Client: The target is a secreted protein-like protein from Hirschia, possibly a single domain of it.

Target sequence: MRYSFKAIQRSLVFSTLAAASIFITANAQQLSADQSLTIKRDLAGVLGEVHYIRTLCNGSKDQYWRNFMSDFLKHEAISQQRKSLFTAAFNRGYKFQSQRLSRCDSKVAILEVTLASKGRRMAESIAAQYMN

Starting antibody Fv: VH: DVQLQESGPSLVKPSQTLSLTCSVTGDSVSFDFWSWIRKFPGNRLEYMGYVDLEGVTSYNPSLKSRISITRDTSKNQYYLDLNSVTTEDTATYYCANGWGEYWGQGTLVTVSA VL: DIVLTQSPATLSVTPGNSVSLSCRASQSVGNNLHWYQQKSHESPRLLIKAASTLESGIPSRFSGSGSGTDFTLSINSVETEDFGMYFCQQDSSMPDTFGGGTKLEIK

Consultant: All structures and binding outcomes here are computed predictions, not measurements.

Client: Numbering each chain sequentially, what do VH Y50W and E54N do?

Consultant: The modelled interface deteriorates sharply. VH Tyr50 lay against target Lys107, while VH Glu54 touched target Thr114 and Leu115 and formed a salt bridge with Lys118. Asparagine lacks that charge and tryptophan needs more room, but no reliable pose emerges, and either replacement could be responsible.

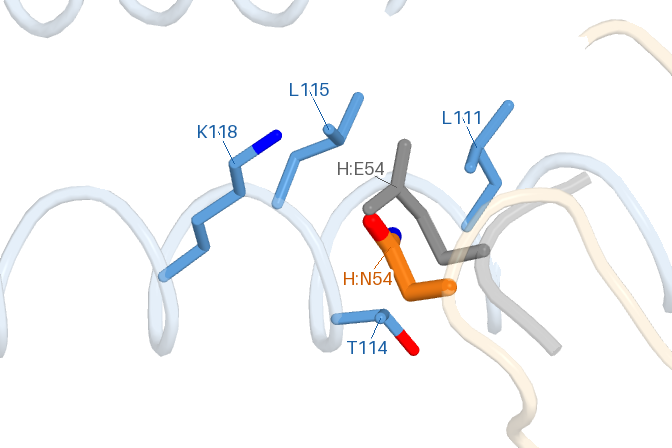
VH E54N near target Thr114, Leu115 and Lys118, with the old side chain gray, the new one orange and target residues blue. Only one of the repeated predictions is pictured each time, with dashes for its possible hydrogen bonds; some don't hold up in repeat predictions, and the text doesn't count them.

Client: What about VH F33H and D52S with VL S92N and S93T?

Consultant: This variant is far less likely to bind, by the model, which cannot place it with confidence. VH Phe33 rested on target Lys107 and Leu111; the other three only grazed the target. Losing a hydrophobic ring is a plausible cause, though not an isolated one.

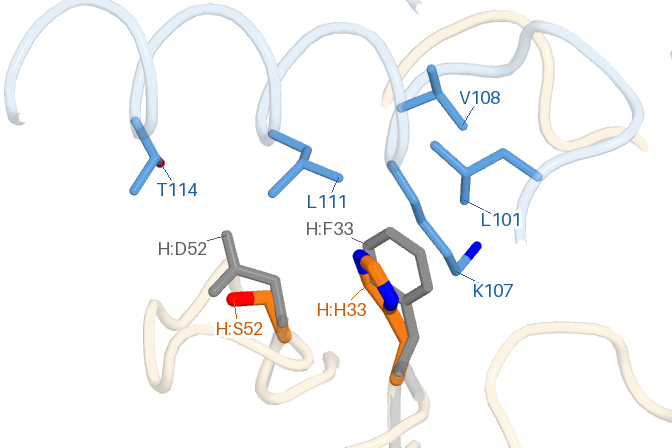
VH F33H and D52S near target Lys107, Leu111 and Thr114.

Client: And VH G98E?

Consultant: Predicted affinity is much lower. This CDR-H3 glycine hydrogen-bonded to target Lys107 through its backbone. Glutamate might seem a natural partner for lysine, but no dependable pose results, so perhaps its charge is hard to accommodate here.

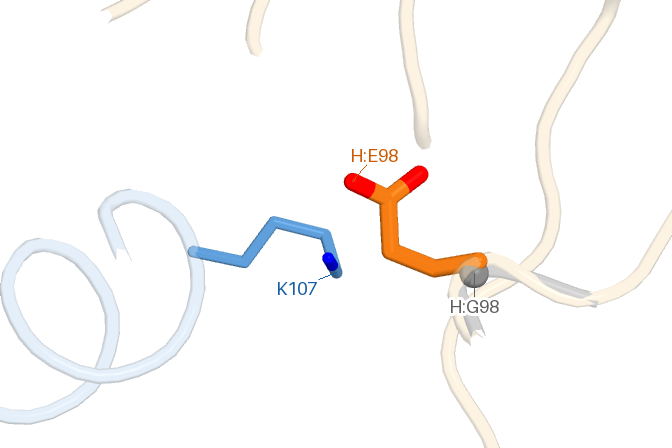
VH G98E near target Lys107, with the variant overlaid on the earlier pose.

Client: How does VH F33D fare?

Consultant: The calculation strongly disfavors it and finds no convincing pose. Short, charged aspartate presumably cannot replace the ring's contact with target Leu111 and the hydrocarbon stem of Lys107.

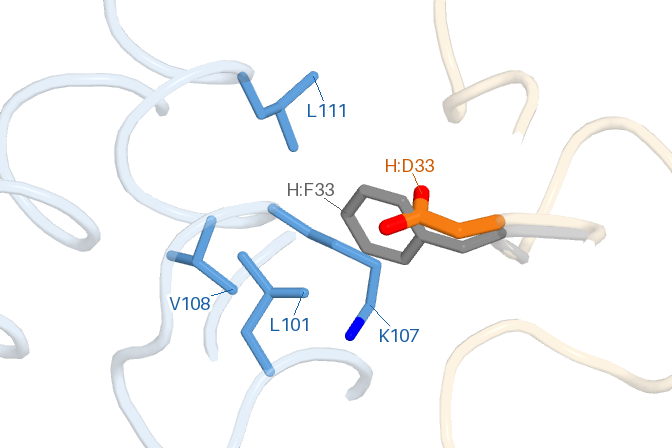
VH F33D near target Lys107 and Leu111, with the variant overlaid on the earlier pose.

Client: What happens with VH D32R?

Consultant: Predicted affinity is higher, making this the running best. Neither side chain at this CDR-H1 position touches the target steadily, so the effect seems indirect. VH Phe31 gains contact with target Arg100, and VH Phe33 with target Val108. VH Trp99 trades packing against target Asp105, Lys107 and Val108 for a hydrogen bond to Asp105.

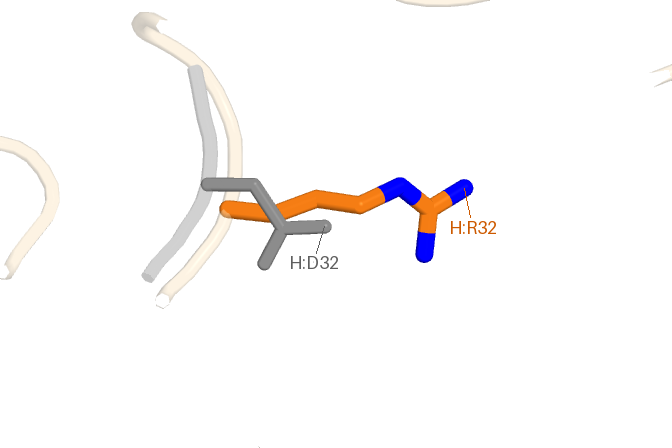
VH D32R, with no target residue close enough to draw.

Client: Keeping that, what does VH Y50K do?

Consultant: The modelled interface deteriorates badly. The lysine touches target Lys107, as tyrosine did, but VL Asp96 loses its salt bridge to that residue. Replacing a neutral ring with a charge probably upsets the surroundings of Lys107.

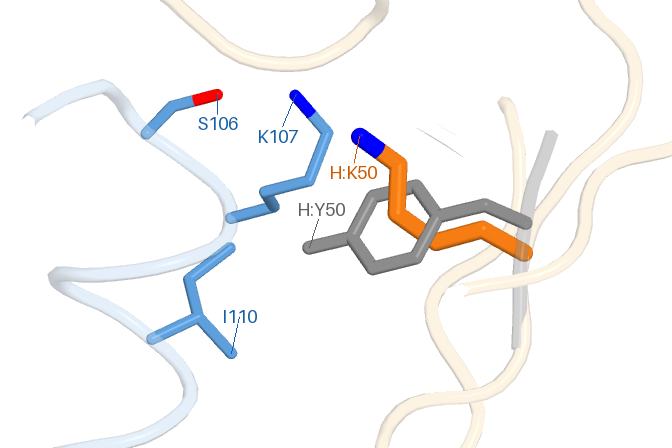
VH Y50K near target Ser106, Lys107 and Ile110.

Client: And VH L53W?

Consultant: Predicted affinity is lower. Leucine only brushed target Gln97, Arg100 and Leu111, whereas tryptophan presses against the last two. However, VH Phe33 loses target Val108 and Leu111, and VH Glu54 loses target Thr114. The bulky ring appears to gain contact at its neighbors' expense.

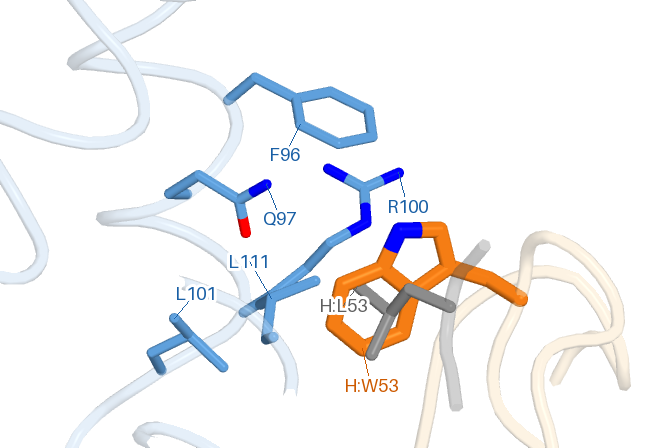
VH L53W near target Gln97, Arg100 and Leu111.

Client: What of VH F31R and D52L with VL S92A and M94S?

Consultant: The calculation disfavors the combination. VH Arg31 makes a backbone hydrogen bond to target Arg100 in place of phenylalanine's packing. VH Leu52 settles against target Lys107 and Ile110, but VH Glu54 loses target Thr114. Both VL positions still just skim target Ser106. No single replacement can be blamed.

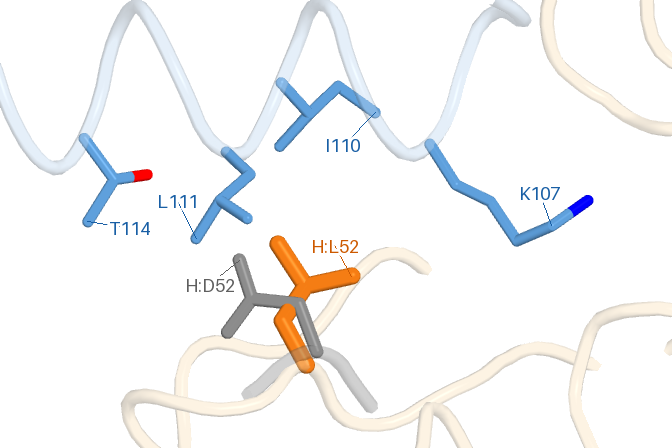
VH D52L near target Lys107, Ile110 and Thr114.

Client: How about VL D91E?

Consultant: By the model, it is less likely to bind. Glutamate keeps aspartate's salt bridges to target Arg103 and Lys107 and its backbone bonds to Ser106, but no longer packs against Asp105. Hydrogen bonds from VH Gly98 to target Lys107 and VL His34 to target Arg103 disappear. One extra carbon seems enough to disturb this polar network.

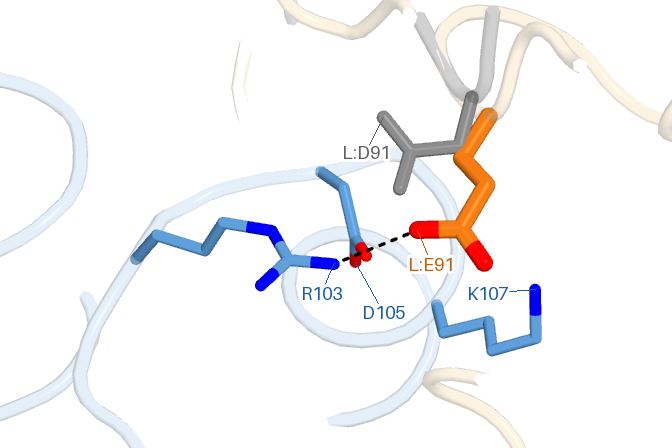
VL D91E near target Arg103, Asp105 and Lys107.

Client: And VH D52L with VL N32R?

Consultant: Predicted affinity is far lower. VH Leu52 reaches target Ile110, and VL Arg32 keeps asparagine's hydrogen bond to the target Cys104 backbone while adding packing there. Yet VH Glu54 loses target Thr114 and Leu115, and VL His34 loses its bond to target Arg103. Both variants containing Leu52 lose the Thr114 contact, which suggests, without proving, that it displaces Glu54.

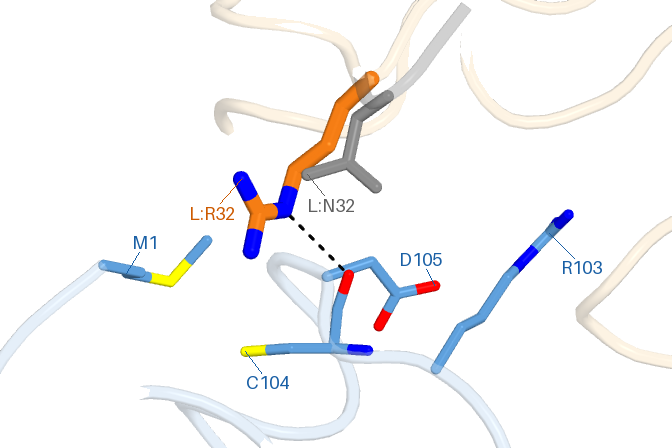
VL N32R near target Arg103, Cys104 and Asp105.

Client: What about VH F33Y, Y50E and G98L with VL D91Y?

Consultant: They are heavily disfavored by the calculation, with no trustworthy pose. All four original residues contacted target Lys107, and tyrosine cannot reproduce the salt bridges of VL Asp91. Together they may dismantle that site, though their separate effects are unknown.

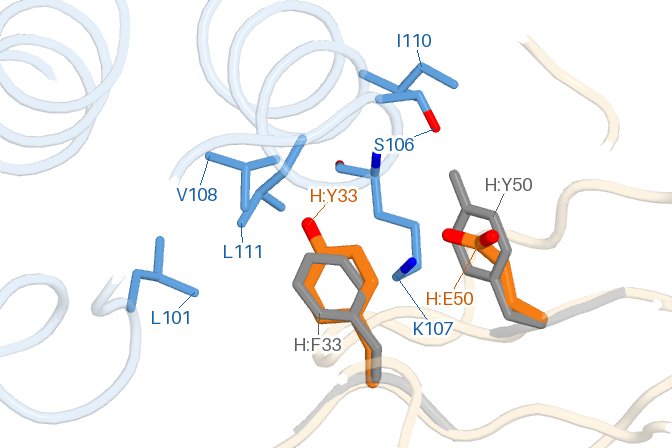
VH F33Y and Y50E near target Lys107, Val108 and Leu111, with the variant overlaid on the earlier pose.

Client: What do VH L53I and W99Y do?

Consultant: Predicted affinity is about the same, so neither is kept here. VH Ile53 now touches target Phe96. VH Tyr99 retains tryptophan's packing on target Leu101 and Arg103, and hydrogen-bonds to the backbone of Ser102 and Arg103 instead of to Asp105. Target Lys107 loses its bonds with VH Gly98 and VL Asp91, perhaps cancelling the gains.

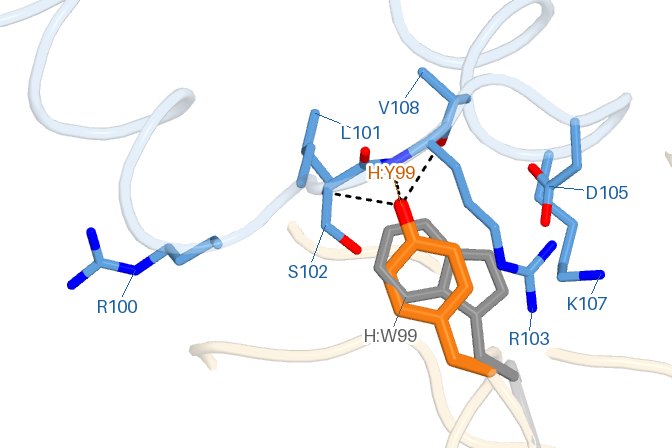
VH W99Y near target Leu101, Ser102, Arg103 and Asp105.

Client: And VL S92A alone?

Consultant: The calculation is essentially indifferent, and serine stays. It only grazed target Met1 and Ser106, and alanine still grazes Ser106, so the hydroxyl seems to contribute little.

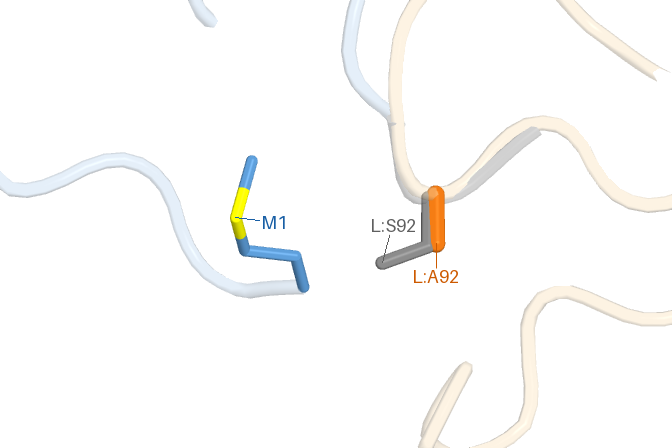
VL S92A near target Met1.

Client: How does VH W99Y fare with VL D96E?

Consultant: The modelled interface improves, and both join the running best. VH Tyr99 again bonds to the target backbone at Ser102 and Arg103, adding a bond from its own backbone to Arg103. VL Glu96 keeps the salt bridge to target Lys107, despite nearing the like-charged Asp105, while VL Asp91 loses its bridge to that lysine. Glutamate's longer reach may help, but neither replacement is isolated.

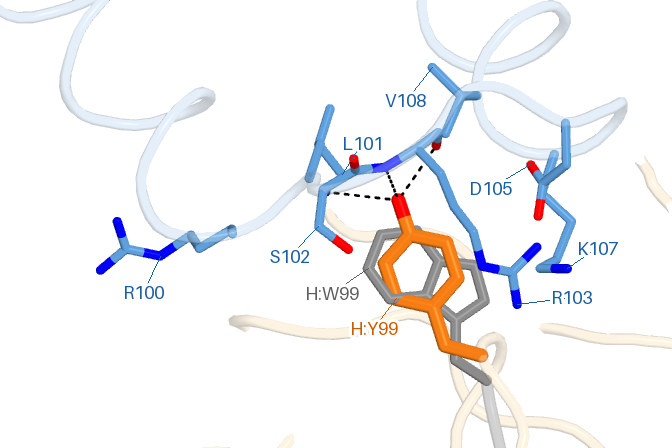
VH W99Y near target Leu101, Ser102 and Arg103.

Client: From there, what about VH L53I, G98L and G100L with VL M94Q?

Consultant: This variant is more likely to bind, by the model, and becomes the running best. VH Leu98 keeps glycine's backbone bond to target Lys107 and adds packing against Lys107 and Val108, so a nonpolar side chain fits. VH Ile53 contacts target Leu111 rather than Arg100, which VH Arg32 now touches despite their like charges. VL Gln94 hydrogen-bonds to target Ser106, which methionine merely brushed. VH Leu100 makes no lasting contact. A few contacts go, including VH Val56 with target Thr114, and credit belongs to the set.

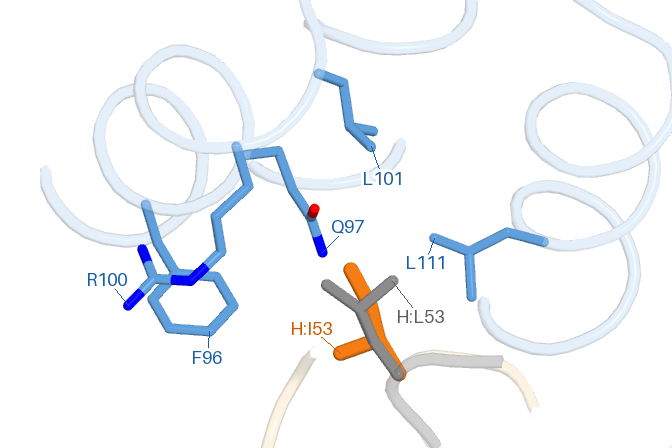
VH L53I near target Phe96, Arg100 and Leu111.

Client: And VH F31L with VL Q27L?

Consultant: Predicted affinity hardly moves, and neither is carried forward. VH Leu31 lies against target Phe96 as phenylalanine did, suggesting that either hydrophobic side chain serves. VL position 27 has no stable target contact before or after.

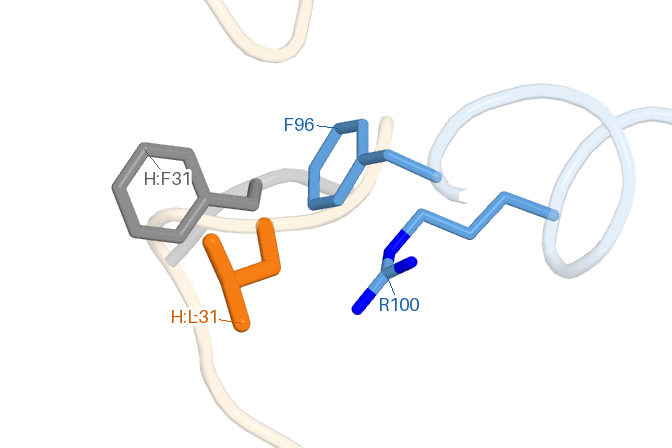
VH F31L near target Phe96 and Arg100.

Client: What does VH Y50E do by itself?

Consultant: The modelled interface deteriorates severely. Glutamate still touches target Lys107, but hydrogen bonds from VH Leu98 to that lysine and VL Gln94 to target Ser106 vanish, although VH Tyr99 gains some packing. With both charges disfavored at position 50, tyrosine's neutral ring appears to be what matters.

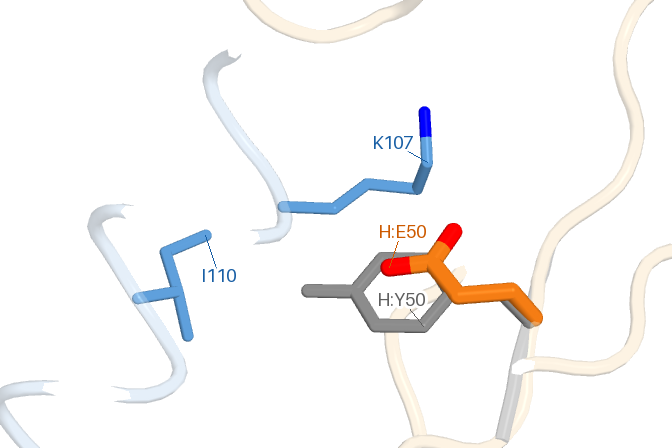
VH Y50E near target Lys107 and Ile110.

Client: Which design is best overall?

Consultant: The one carrying VH D32R, L53I, G98L, W99Y and G100L with VL M94Q and D96E. Its predicted affinity is far higher than at the start, and its interface is modelled with confidence.

Final sequence: VH: DVQLQESGPSLVKPSQTLSLTCSVTGDSVSFRFWSWIRKFPGNRLEYMGYVDIEGVTSYNPSLKSRISITRDTSKNQYYLDLNSVTTEDTATYYCANLYLEYWGQGTLVTVSA VL: DIVLTQSPATLSVTPGNSVSLSCRASQSVGNNLHWYQQKSHESPRLLIKAASTLESGIPSRFSGSGSGTDFTLSINSVETEDFGMYFCQQDSSQPETFGGGTKLEIK

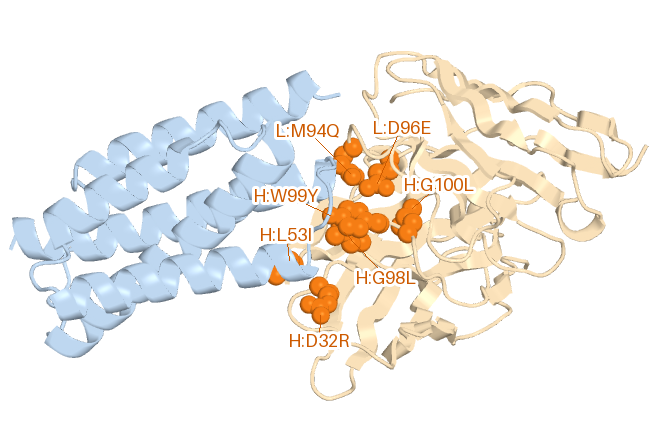
The final complex, with the target pale blue, the binder pale orange and side chains differing from the start as orange spheres.

Client: What does this target want from a binder?

Consultant: The predictions favor surrounding target Lys107 with uncharged side chains, namely VH Phe33, Tyr50 and Leu98, while VL Glu96 pairs with its charge. The target loop from Ser102 to Asp105, with adjoining Ser106, suits precisely placed polar partners: a short acid at VL 91, histidine at VL 34, glutamine at VL 94 and tyrosine at VH 99. Along the target helices, the model favors moderate hydrophobic side chains at VH 31 and 53, against Phe96 and Leu111, and keeps VH Glu54 paired with Lys118. Arginine at VH 32 is favored too, probably indirectly.

The calculations argue against charge at VH 50, acids at VH 33 or 98, tryptophan at VH 53 and lengthening VL Asp91. Leucine at VH 52 is also suspect, though it never appears alone. An added contact tends not to pay when neighboring residues lose theirs.